# Mutating an antibody against a DUF4160 domain-containing protein

The target was a DUF4160 domain-containing protein from Flavobacteriia, possibly a single domain of it: MPKIAIYKFLTFFIFAYDALNEPPHLHIVKEKGNRQRSAKIWLETFKVAEKGTLNEKELNQAISLIKKNQIILIDSFNKVKNGQKITTIKLK

The starting antibody Fv, numbered sequentially along each chain, was: VH: QVQLVQSGAEVKKPGASVKVSCKASGYTFTNSFIHWVRQAPGQGLEWMGYIDVGYDDTEYNQKFKDRVTMTRDTSTSTVYMELSSLRSEDTAVYYCARPSGSTTGLAYWGQGTLVTVSS VL: DVVMTQSPLSLPVTLGQPASISCRSSQSLSNEYRLNKLHWFQQRPGQSPRRLIYKVSNRASGVPDRFSGSGSGTDFTLKISRVEAEDVGVYYCSQVHYSQLTFGGGTKVEIK

Folding the sequences together gives this model.
């Protein structure tokens, strides 16, 4: 459930179960979207693993936000991986 | 040695709730996830969800999300699965299970708890 | 949603003969995004499930070497090189996607 960041209608989160043995990544869903249909983007390479319900414009916006905020997003991912509590980041 | 020991069999009427316990030993309780898997008589395995014991956070199969609650008590190293609004279709053996890692599957299983729902 | 389809549903075998069980996923599991998280479980009559194989081909501790797993993409196979009486039971494949586990429908192995 950890919500890593928000930006307008986009929510950036992870499934904590997946964080244990996966490279740094985020799932992205639109407001009230189905988390099981989220997009997935790798934080280190910016590759899109899953598009989910995001269109190309929304995916490009998510990638741009991730690039601008890479260091703090990877830090938050690693905190969750290590069992530490996090505060949701309000992206700009 | 990792062990998961579940509570005993339950008989319930339709509309009631059941709460099955799973006591863990042999590892650091808060460093793991506990999954619940059920099996109706003569049927296959059905994943119900998991609890991240350390975060006290859950993910449920959408089929059950409105009726299932998973909780934990760190003082007794025990997780609980509660299923409400029981129906006859909920008659099953309920298993708790623990992965050895998120990519290696469910390595450790409890002995199972039979829940019978009958009028 | 990733759907796991097993075949056959029932597999009568002769003692000492090989057995082969198929599991097919609706999406590829063999890429950098899904990480080959395909596992096999055995459930003997009256017992809890037991992990046999994890990540396609890795035998779990205490599992005899007559059990092997293989496959890639959408097609995966569990083989028993020489079936023994203790191998009777139901075999399940499973996968993990978005932290959701999905089991195949099971394959019942019986001695004929």
């Amino acid at each position: 459930m950890p919500k890593i960041a928000i930006y307008k209608f986009l929510t950036f989160f992870i499934f904590a179960y997946d964080a244990l043995n996966e490279p740094p990544h985020l799932h992205i869903v639109k407001e009230k979207g189905n988390r099981q249909r989220s997009a997935k983007i790798w934080l280190e390479t910016f590759k899109v693993a899953e598009k989910g319900t995001l269109n190309e414009k929304e995916l490009n916006q998510a990638i741009s936000l991730i690039k601008k905020n890479q260091i703090i997003l990877i830090d938050s991912f690693n905190k969750v991986k290590n069992g530490q509590k996090i505060t949701t980041i309000k992206l700009k | 040695q990792v062990q998961l020991v579940q509570s005993g069999a339950e008989v319930k009427k339709p509309g009631a709730s059941v709460k099955v316990s799973c006591k863990a030993s042999g590892y650091t309780f808060t460093n793991s996830f506990i999954h619940w898997v059920r099996q109706a008589p003569g049927q296959g395995l059905e994943w119900m969800g998991y609890i991240d014991v350390g975060y006290d956070d859950t993910e449920y199969n959408q089929k059950f999300k409105d009726r299932v609650t998973m909780t934990r008590d760190t003082s007794t190293s025990t997780v609980y699965m509660e299923l409400s609004s029981l129906r006859s279709e909920d008659t099953a053996v309920y298993y708790c299970a623990r992965p050895s890692g998120s990519t290696t599957g469910l390595a450790y299983w409890g002995q199972g708890t039979l829940v019978t729902v009958s009028s | 949603d990733v759907v796991m389809t097993q075949s056959p549903l029932s597999l009568p075998v002769t003692l000492g003969q090989p057995a082969s069980i198929s599991c097919r996923s609706s999406q590829s599991l063999s890429n950098e995004y899904r990480l080959n998280k395909l596992h096999w479980f055995q459930q003997r009559p009256g017992q809890s499930p037991r992990r046999l194989i994890y990540k396609v081909s890795n035998r779990a501790s205490g599992v005899p070497d007559r059990f092997s797993g293989s496959g890639s993409g959408t097609d995966f196979t569990l083989k028993i090189s020489r079936v023994e009486a203790e191998d009777v039971g139901v075999y399940y494949c499973s996968q993990v996607h978005y932290s959701q586990l999905t089991f195949g429908g099971g394959t019942k192995v019986e001695i004929k």

All structures and all gains or losses in binding were computed, and none was checked by experiment.

The first trial combined heavy p.Tyr55Phe + p.Ser102Thr, and predicted affinity was lower. In CDR-H2, Tyr55 had rested against target Val80, Gly83 and Lys85 and hydrogen-bonded to the Gln84 backbone. In CDR-H3, Ser102 had touched target Tyr17 and Leu20 and bonded to Asn21. Removing a hydroxyl or adding a methyl branch may have disturbed these bonds, but the variant could not be placed reliably. The starting design remained the current lead.

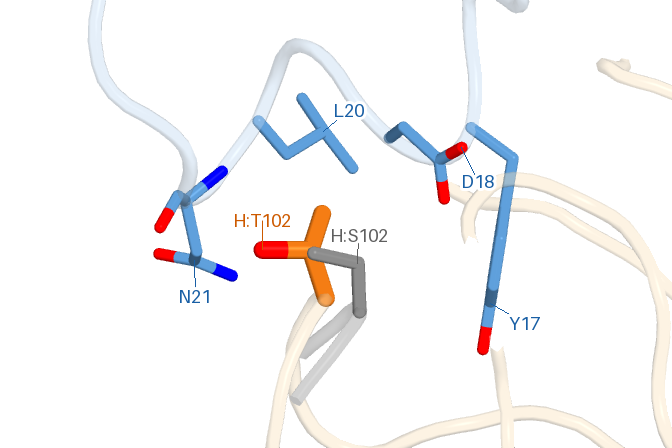
Heavy p.Ser102Thr overlaid on the earlier pose, with the old side chain gray, the new one orange, and target Tyr17, Asp18, Leu20 and Asn21 blue. Each close-up shows one of several predicted models, with close polar atoms joined by dashes; some don't hold up in repeat predictions, and the text doesn't count them.

With heavy p.Tyr50Phe + light p.Ser99Glu, the modelled interface deteriorated. Tyr50 in CDR-H2 had leaned on target Tyr17, while Ser99 in CDR-L3 had contacted target Phe15 and Tyr17 and hydrogen-bonded to Asp18. The new contacts were uncertain, though a longer, negatively charged side chain would plausibly be unwelcome beside that aspartate.

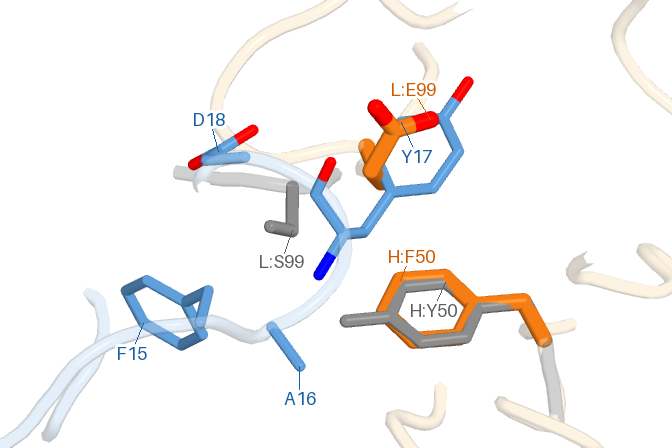
Light p.Ser99Glu + heavy p.Tyr50Phe overlaid on the earlier pose, with target Phe15, Ala16, Tyr17 and Asp18.

Heavy p.Tyr55Phe + light p.Tyr98Ile lowered predicted affinity. Tyr98 in CDR-L3 had spanned target Phe15, His27, Gln36 and Glu50 and hydrogen-bonded to the Ser38 backbone. Isoleucine has neither the flat ring nor the hydroxyl for that role. However, heavy Tyr55 lost its hydroxyl too, and no dependable structure emerged to separate the effects.

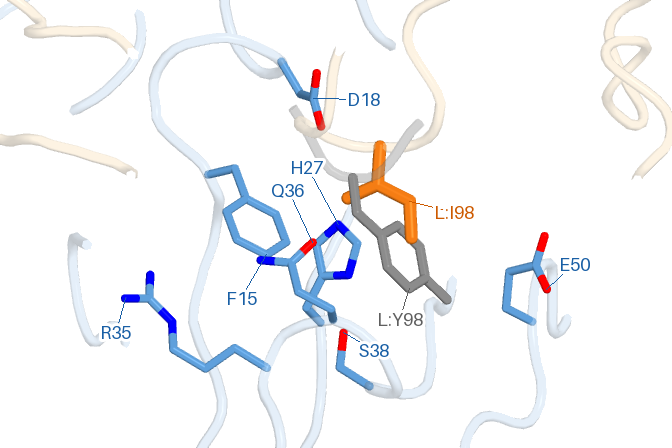
Light p.Tyr98Ile superimposed on the earlier pose, among target Phe15, His27, Gln36, Ser38 and Glu50.

Next came heavy p.Tyr50Asp + light p.Gln100Ser, and the modelled interface deteriorated. Aspartate put a charge where a ring had met target Tyr17, and serine shortened a CDR-L3 side chain that had reached target Gln36. Either could have cost packing, although the variant's position on the target was unresolved.

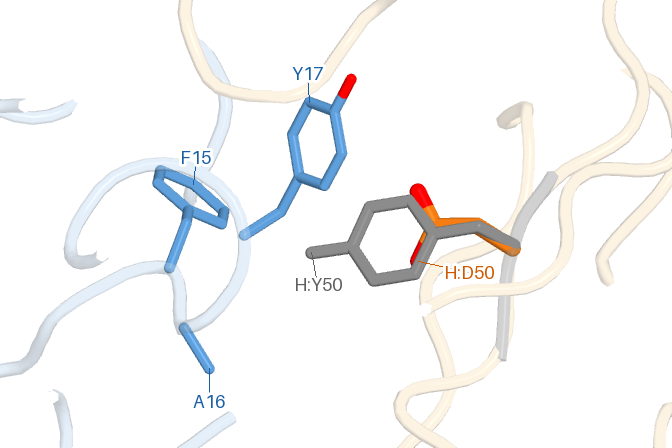
Heavy p.Tyr50Asp overlaid on the earlier pose, beside target Phe15, Ala16 and Tyr17.

For light p.Lys37Ile + p.Ser99Pro, predicted affinity was lower. Lys37 in CDR-L1 had formed salt bridges with target Asp18 and Glu22, which isoleucine cannot do. Light Ser99 had bonded to Asp18 through both backbone and side chain, and proline lacks both an amide hydrogen and a hydroxyl. Poorer pairing with this acidic patch was a likely cause, with no trustworthy model to confirm it.

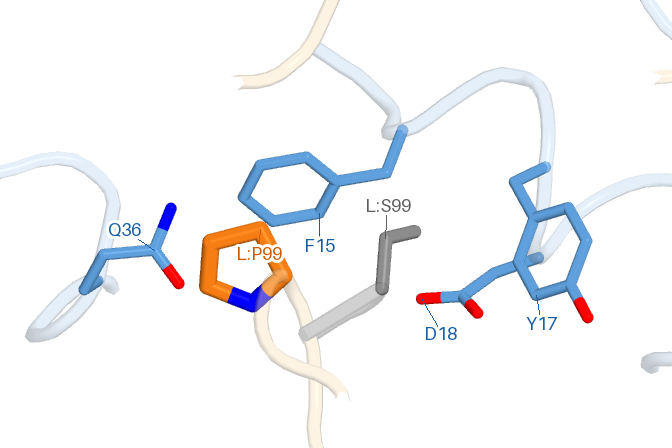
Light p.Ser99Pro laid onto the earlier pose, with target Phe15, Tyr17, Asp18 and Gln36.

Heavy p.Phe33His + light p.Tyr98Glu made the modelled interface deteriorate. Phe33 in CDR-H1 had covered target Ala16, Tyr17 and Leu20, a largely nonpolar patch that may suit histidine less well. Glutamate replaced the light-chain ring with a negative charge near target Glu50. Both explanations were tentative, since the binding geometry was uncertain.

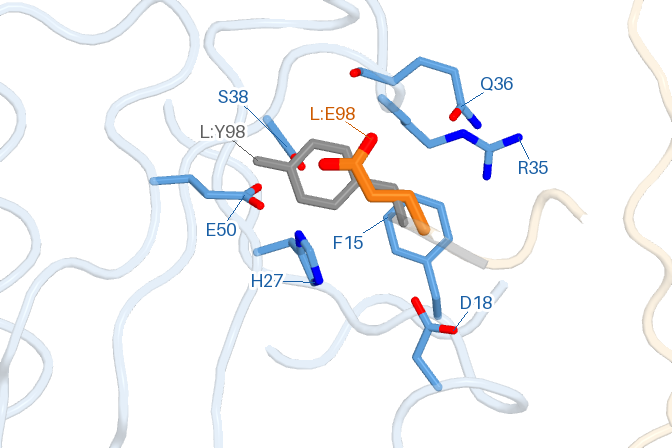
Light p.Tyr98Glu with target Phe15, His27, Gln36, Ser38 and Glu50.

The pairing of heavy p.Pro99Leu + light p.Ser99Leu gave lower predicted affinity. Both original residues, in CDR-H3 and CDR-L3 respectively, had sat against target Tyr17. The leucines may have crowded it, and the light chain also lost the hydroxyl that had bonded to target Asp18. No clear arrangement was predicted for the variant.

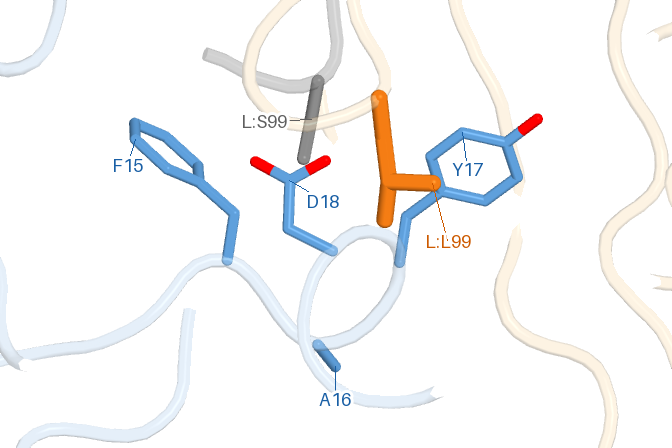
Light p.Ser99Leu superimposed on the earlier pose, near target Phe15, Ala16, Tyr17 and Asp18.

Light p.Tyr98Gly was tried alone, and the modelled interface deteriorated. Glycine removed the whole side chain that had lain across target Phe15, His27, Gln36 and Glu50, leaving no convincing fit. Here the loss could be assigned to one position, probably through missing packing and perhaps a looser loop. Missing ring contacts would also fit the isoleucine and glutamate trials.

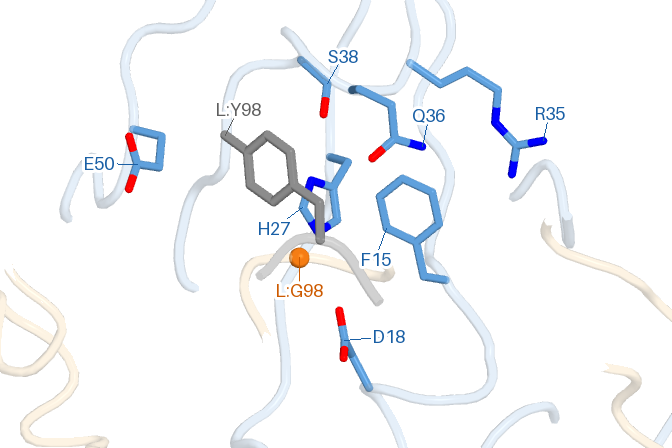
Light p.Tyr98Gly overlaid on the earlier pose, among target Phe15, His27, Gln36, Ser38 and Glu50.

After heavy p.Phe33His + light p.Leu35Ile, predicted affinity was lower. Histidine again brought polarity to the site facing target Ala16, Tyr17 and Leu20, while isoleucine moved the branch point of a CDR-L1 residue that had touched target Glu22. Their new contacts could not be established. The starting design was still the current lead.

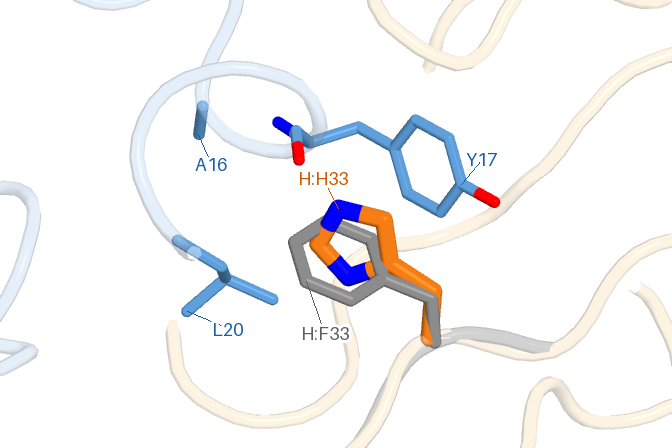
Heavy p.Phe33His laid onto the earlier pose, facing target Ala16, Tyr17 and Leu20.

Heavy p.Asp52Tyr + p.Glu59Gln, both in CDR-H2, gave much higher predicted affinity. Asp52 had only grazed target Ala16, whereas Tyr52 settled against Ala16 and Gly83 and hydrogen-bonded to the target backbone at Val80, Lys81 and Gly83. Gln59 gave up a salt bridge to target Arg35 and merely brushed Met1, Phe15 and Gln36. Elsewhere, heavy Tyr50 and light Tyr98 gained hydrogen bonds to target Tyr17 and Gln36 respectively, and heavy Tyr55 lost its bond to target Gln84.

The contacts suggested that tyrosine bridged a gap that aspartate was too short to cross, though neither mutation was tested alone. Both were carried forward in the current lead.

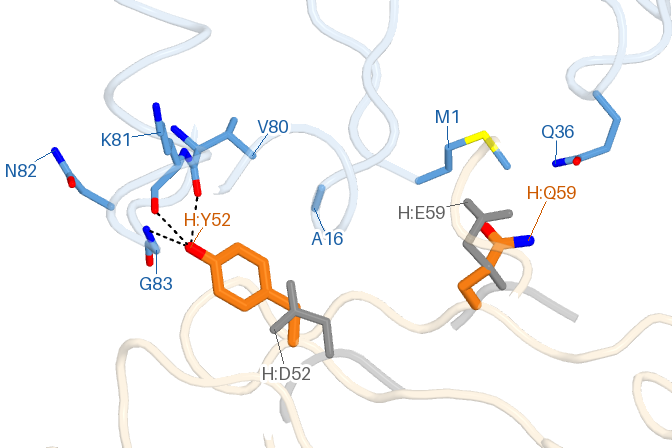
Heavy p.Asp52Tyr + p.Glu59Gln with target Met1, Ala16, Gln36, Val80, Lys81 and Gly83.

Light p.Lys37His left predicted affinity essentially unchanged. Lysine's salt bridge to target Glu22 gave way to a hydrogen bond and packing with the same residue. Heavy Tyr55 also gained contact with target Gly83, and light Asn31 with target Trp42. A polar partner for Glu22 seemed sufficient here, but the mutation was not kept.

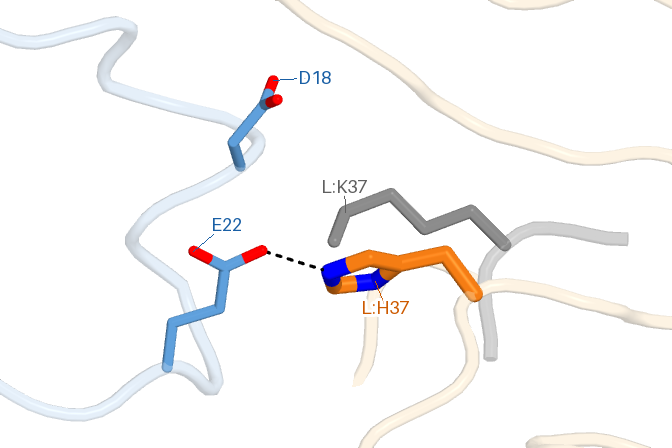
Light p.Lys37His beside target Asp18 and Glu22.

With heavy p.Tyr50Pro + light p.Val96Asn, the modelled interface deteriorated sharply. Tyr50 and the CDR-L3 residue Val96 had both pressed against target Tyr17, with Tyr50 also bonding to its backbone. Proline removed the aromatic ring and could have distorted the chain, while asparagine made a nonpolar site polar. The surroundings of Tyr17 probably suffered, although the complex could not be modelled with confidence.

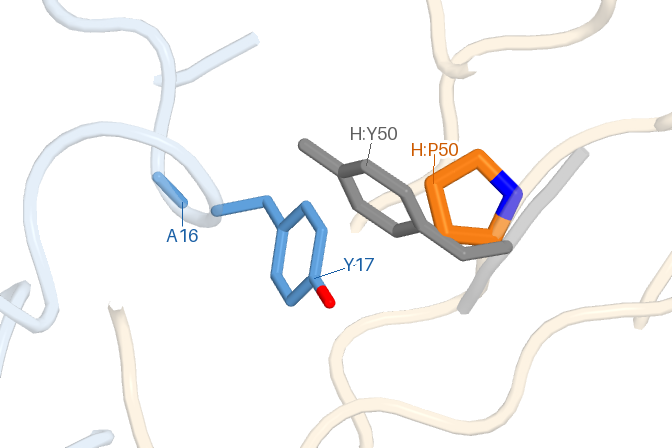
Heavy p.Tyr50Pro overlaid on the earlier pose, next to target Ala16 and Tyr17.

On its own, light p.Ser99Met produced much lower predicted affinity. Serine had touched target Phe15 and hydrogen-bonded to Asp18, and methionine yielded no reliable placement. Together with the glutamate, proline and leucine trials, this suggested a tight site suited to a small hydrogen-bond donor.

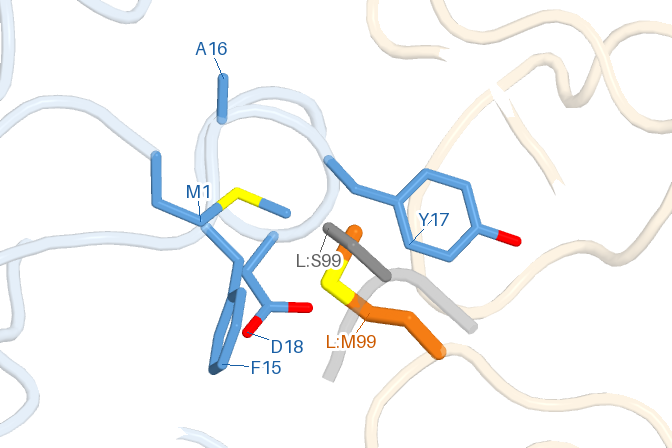
Light p.Ser99Met with target Met1, Phe15, Ala16, Tyr17 and Asp18.

Light p.Val96Trp followed, and the modelled interface deteriorated severely. Valine had supplied a compact nonpolar contact with target Tyr17. Tryptophan's contacts were uncertain, but its double ring was probably too large. A need for both modest size and nonpolar character would also fit the earlier asparagine variant.

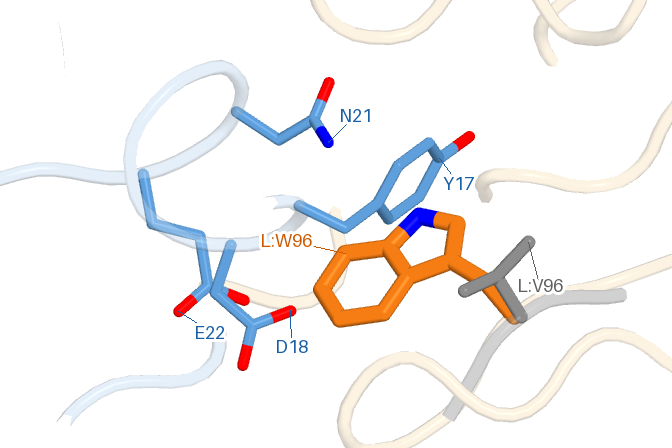
Light p.Val96Trp near target Tyr17, Asp18, Asn21 and Glu22.

For heavy p.Asp57Tyr + p.Thr104Ser, predicted affinity was lower. In CDR-H2, Tyr57 preserved aspartate's packing against target Met1 and its hydrogen bond to that residue's backbone, and it also reached Pro2. In CDR-H3, Thr104 had lacked a consistent contact, whereas Ser104 touched target Tyr17 and bonded to it through its own backbone. These added contacts did not explain the decline, and both mutations were dropped.

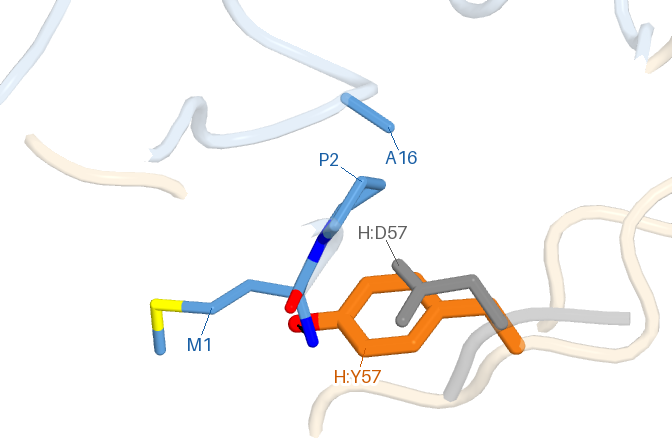
Heavy p.Asp57Tyr beside target Met1, Pro2 and Ala16.

With light p.Ser30Leu, the modelled interface improved. Neither residue at this CDR-L1 position made lasting contact with the target, so the contacts offered no explanation. An indirect effect on the loop's shape was one possibility. The mutation joined heavy Tyr52 and Gln59 in the current lead.

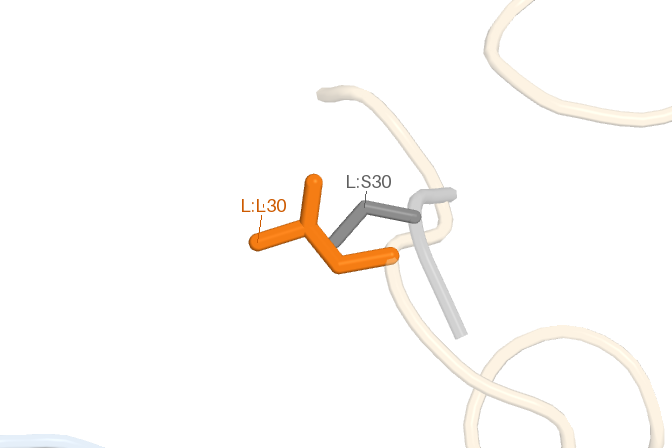
Light p.Ser30Leu, with no target residue close enough to be drawn.

Light p.Lys37Tyr + p.Tyr98Ser resulted in far lower predicted affinity. Lys37 had paired with target Glu22 and bonded to the Asp18 backbone. Tyr98 had lain against target Phe15, His27 and Gln36, with hydrogen bonds to Asp18, Gln36 and Ser38. No credible complex emerged. Losing the ring at light position 98 had been costly before, but a bulky neutral residue at position 37 may also have contributed.

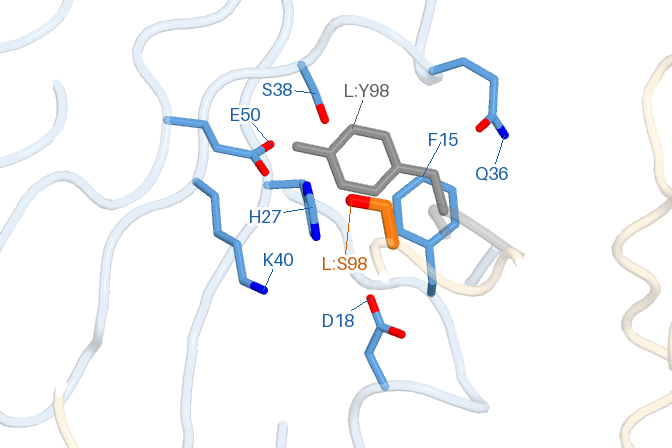
Light p.Tyr98Ser among target Phe15, Asp18, His27, Gln36 and Ser38.

Heavy p.Gln59Glu + p.Gly105Ala led to higher predicted affinity. Gln59 had been resting on target Met1, and the return to glutamate restored the salt bridge with target Arg35. In CDR-H3, Ala105 only skimmed target Tyr17, as glycine had, though it may have stiffened the loop. Light Lys37 gained a hydrogen bond to target Asn21, while heavy Pro99 lost contact with target Leu20 and light Tyr98 lost its bond to target Ser38. The two mutations' contributions could not be separated, and both were kept.

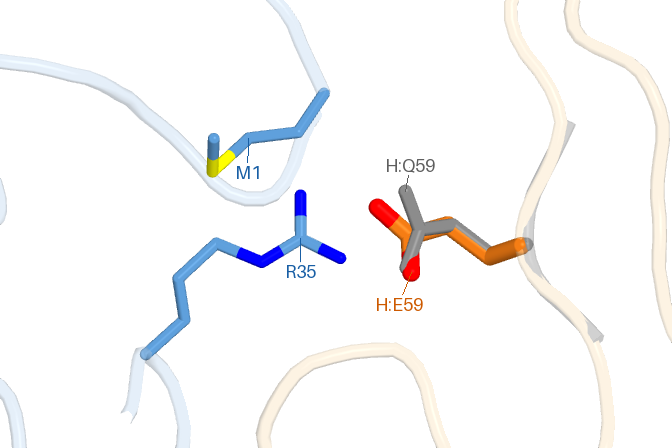
Heavy p.Gln59Glu with target Met1 and Arg35.

That variant was the best design overall, with a confidently modelled interface and much higher predicted affinity than the start. Because heavy position 59 had reverted, its net mutations were heavy p.Asp52Tyr + heavy p.Gly105Ala + light p.Ser30Leu.

Its sequence was: VH: QVQLVQSGAEVKKPGASVKVSCKASGYTFTNSFIHWVRQAPGQGLEWMGYIYVGYDDTEYNQKFKDRVTMTRDTSTSTVYMELSSLRSEDTAVYYCARPSGSTTALAYWGQGTLVTVSS VL: DVVMTQSPLSLPVTLGQPASISCRSSQSLLNEYRLNKLHWFQQRPGQSPRRLIYKVSNRASGVPDRFSGSGSGTDFTLKISRVEAEDVGVYYCSQVHYSQLTFGGGTKVEIK

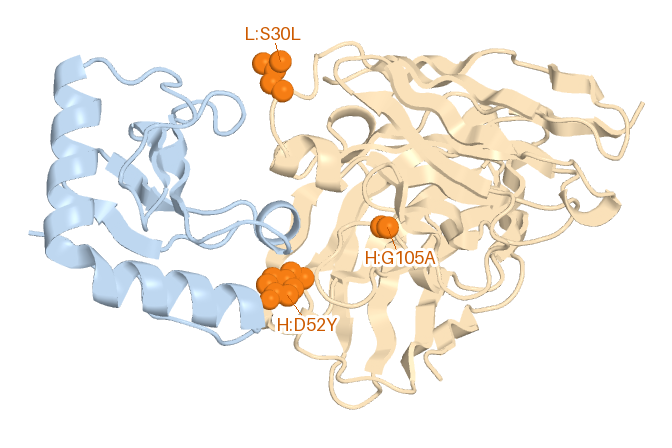
The whole final complex, with the target pale blue, the antibody pale orange, and side chains that differ from the start as orange spheres.

Overall, the predictions favored a close-fitting enclosure for target Tyr17, built from heavy Phe33, His35, Tyr50, Pro99 and Thr104 and light Val96. Aromatic rings appeared to suit heavy positions 33 and 50, although these were only changed alongside other mutations. Light position 96 did best with a compact nonpolar residue. Nearby, the models preferred a broad ring at light position 98 against target Phe15, His27 and Gln36, and a small serine at light position 99 beside target Asp18.

Around that core, they favored a tyrosine at heavy position 52 long enough to reach the target backbone at Val80, Lys81 and Gly83, with heavy Tyr55 packed alongside and heavy Asp57 at target Met1. The best design matched charges by setting heavy Glu59 against target Arg35 and light Lys37 against target Glu22, where histidine had served about equally well. The predictions argued against adding bulk at light positions 96 and 99 or removing the ring at light position 98, and more tentatively against placing acidic or purely hydrophobic side chains opposite target Asp18 and Glu22.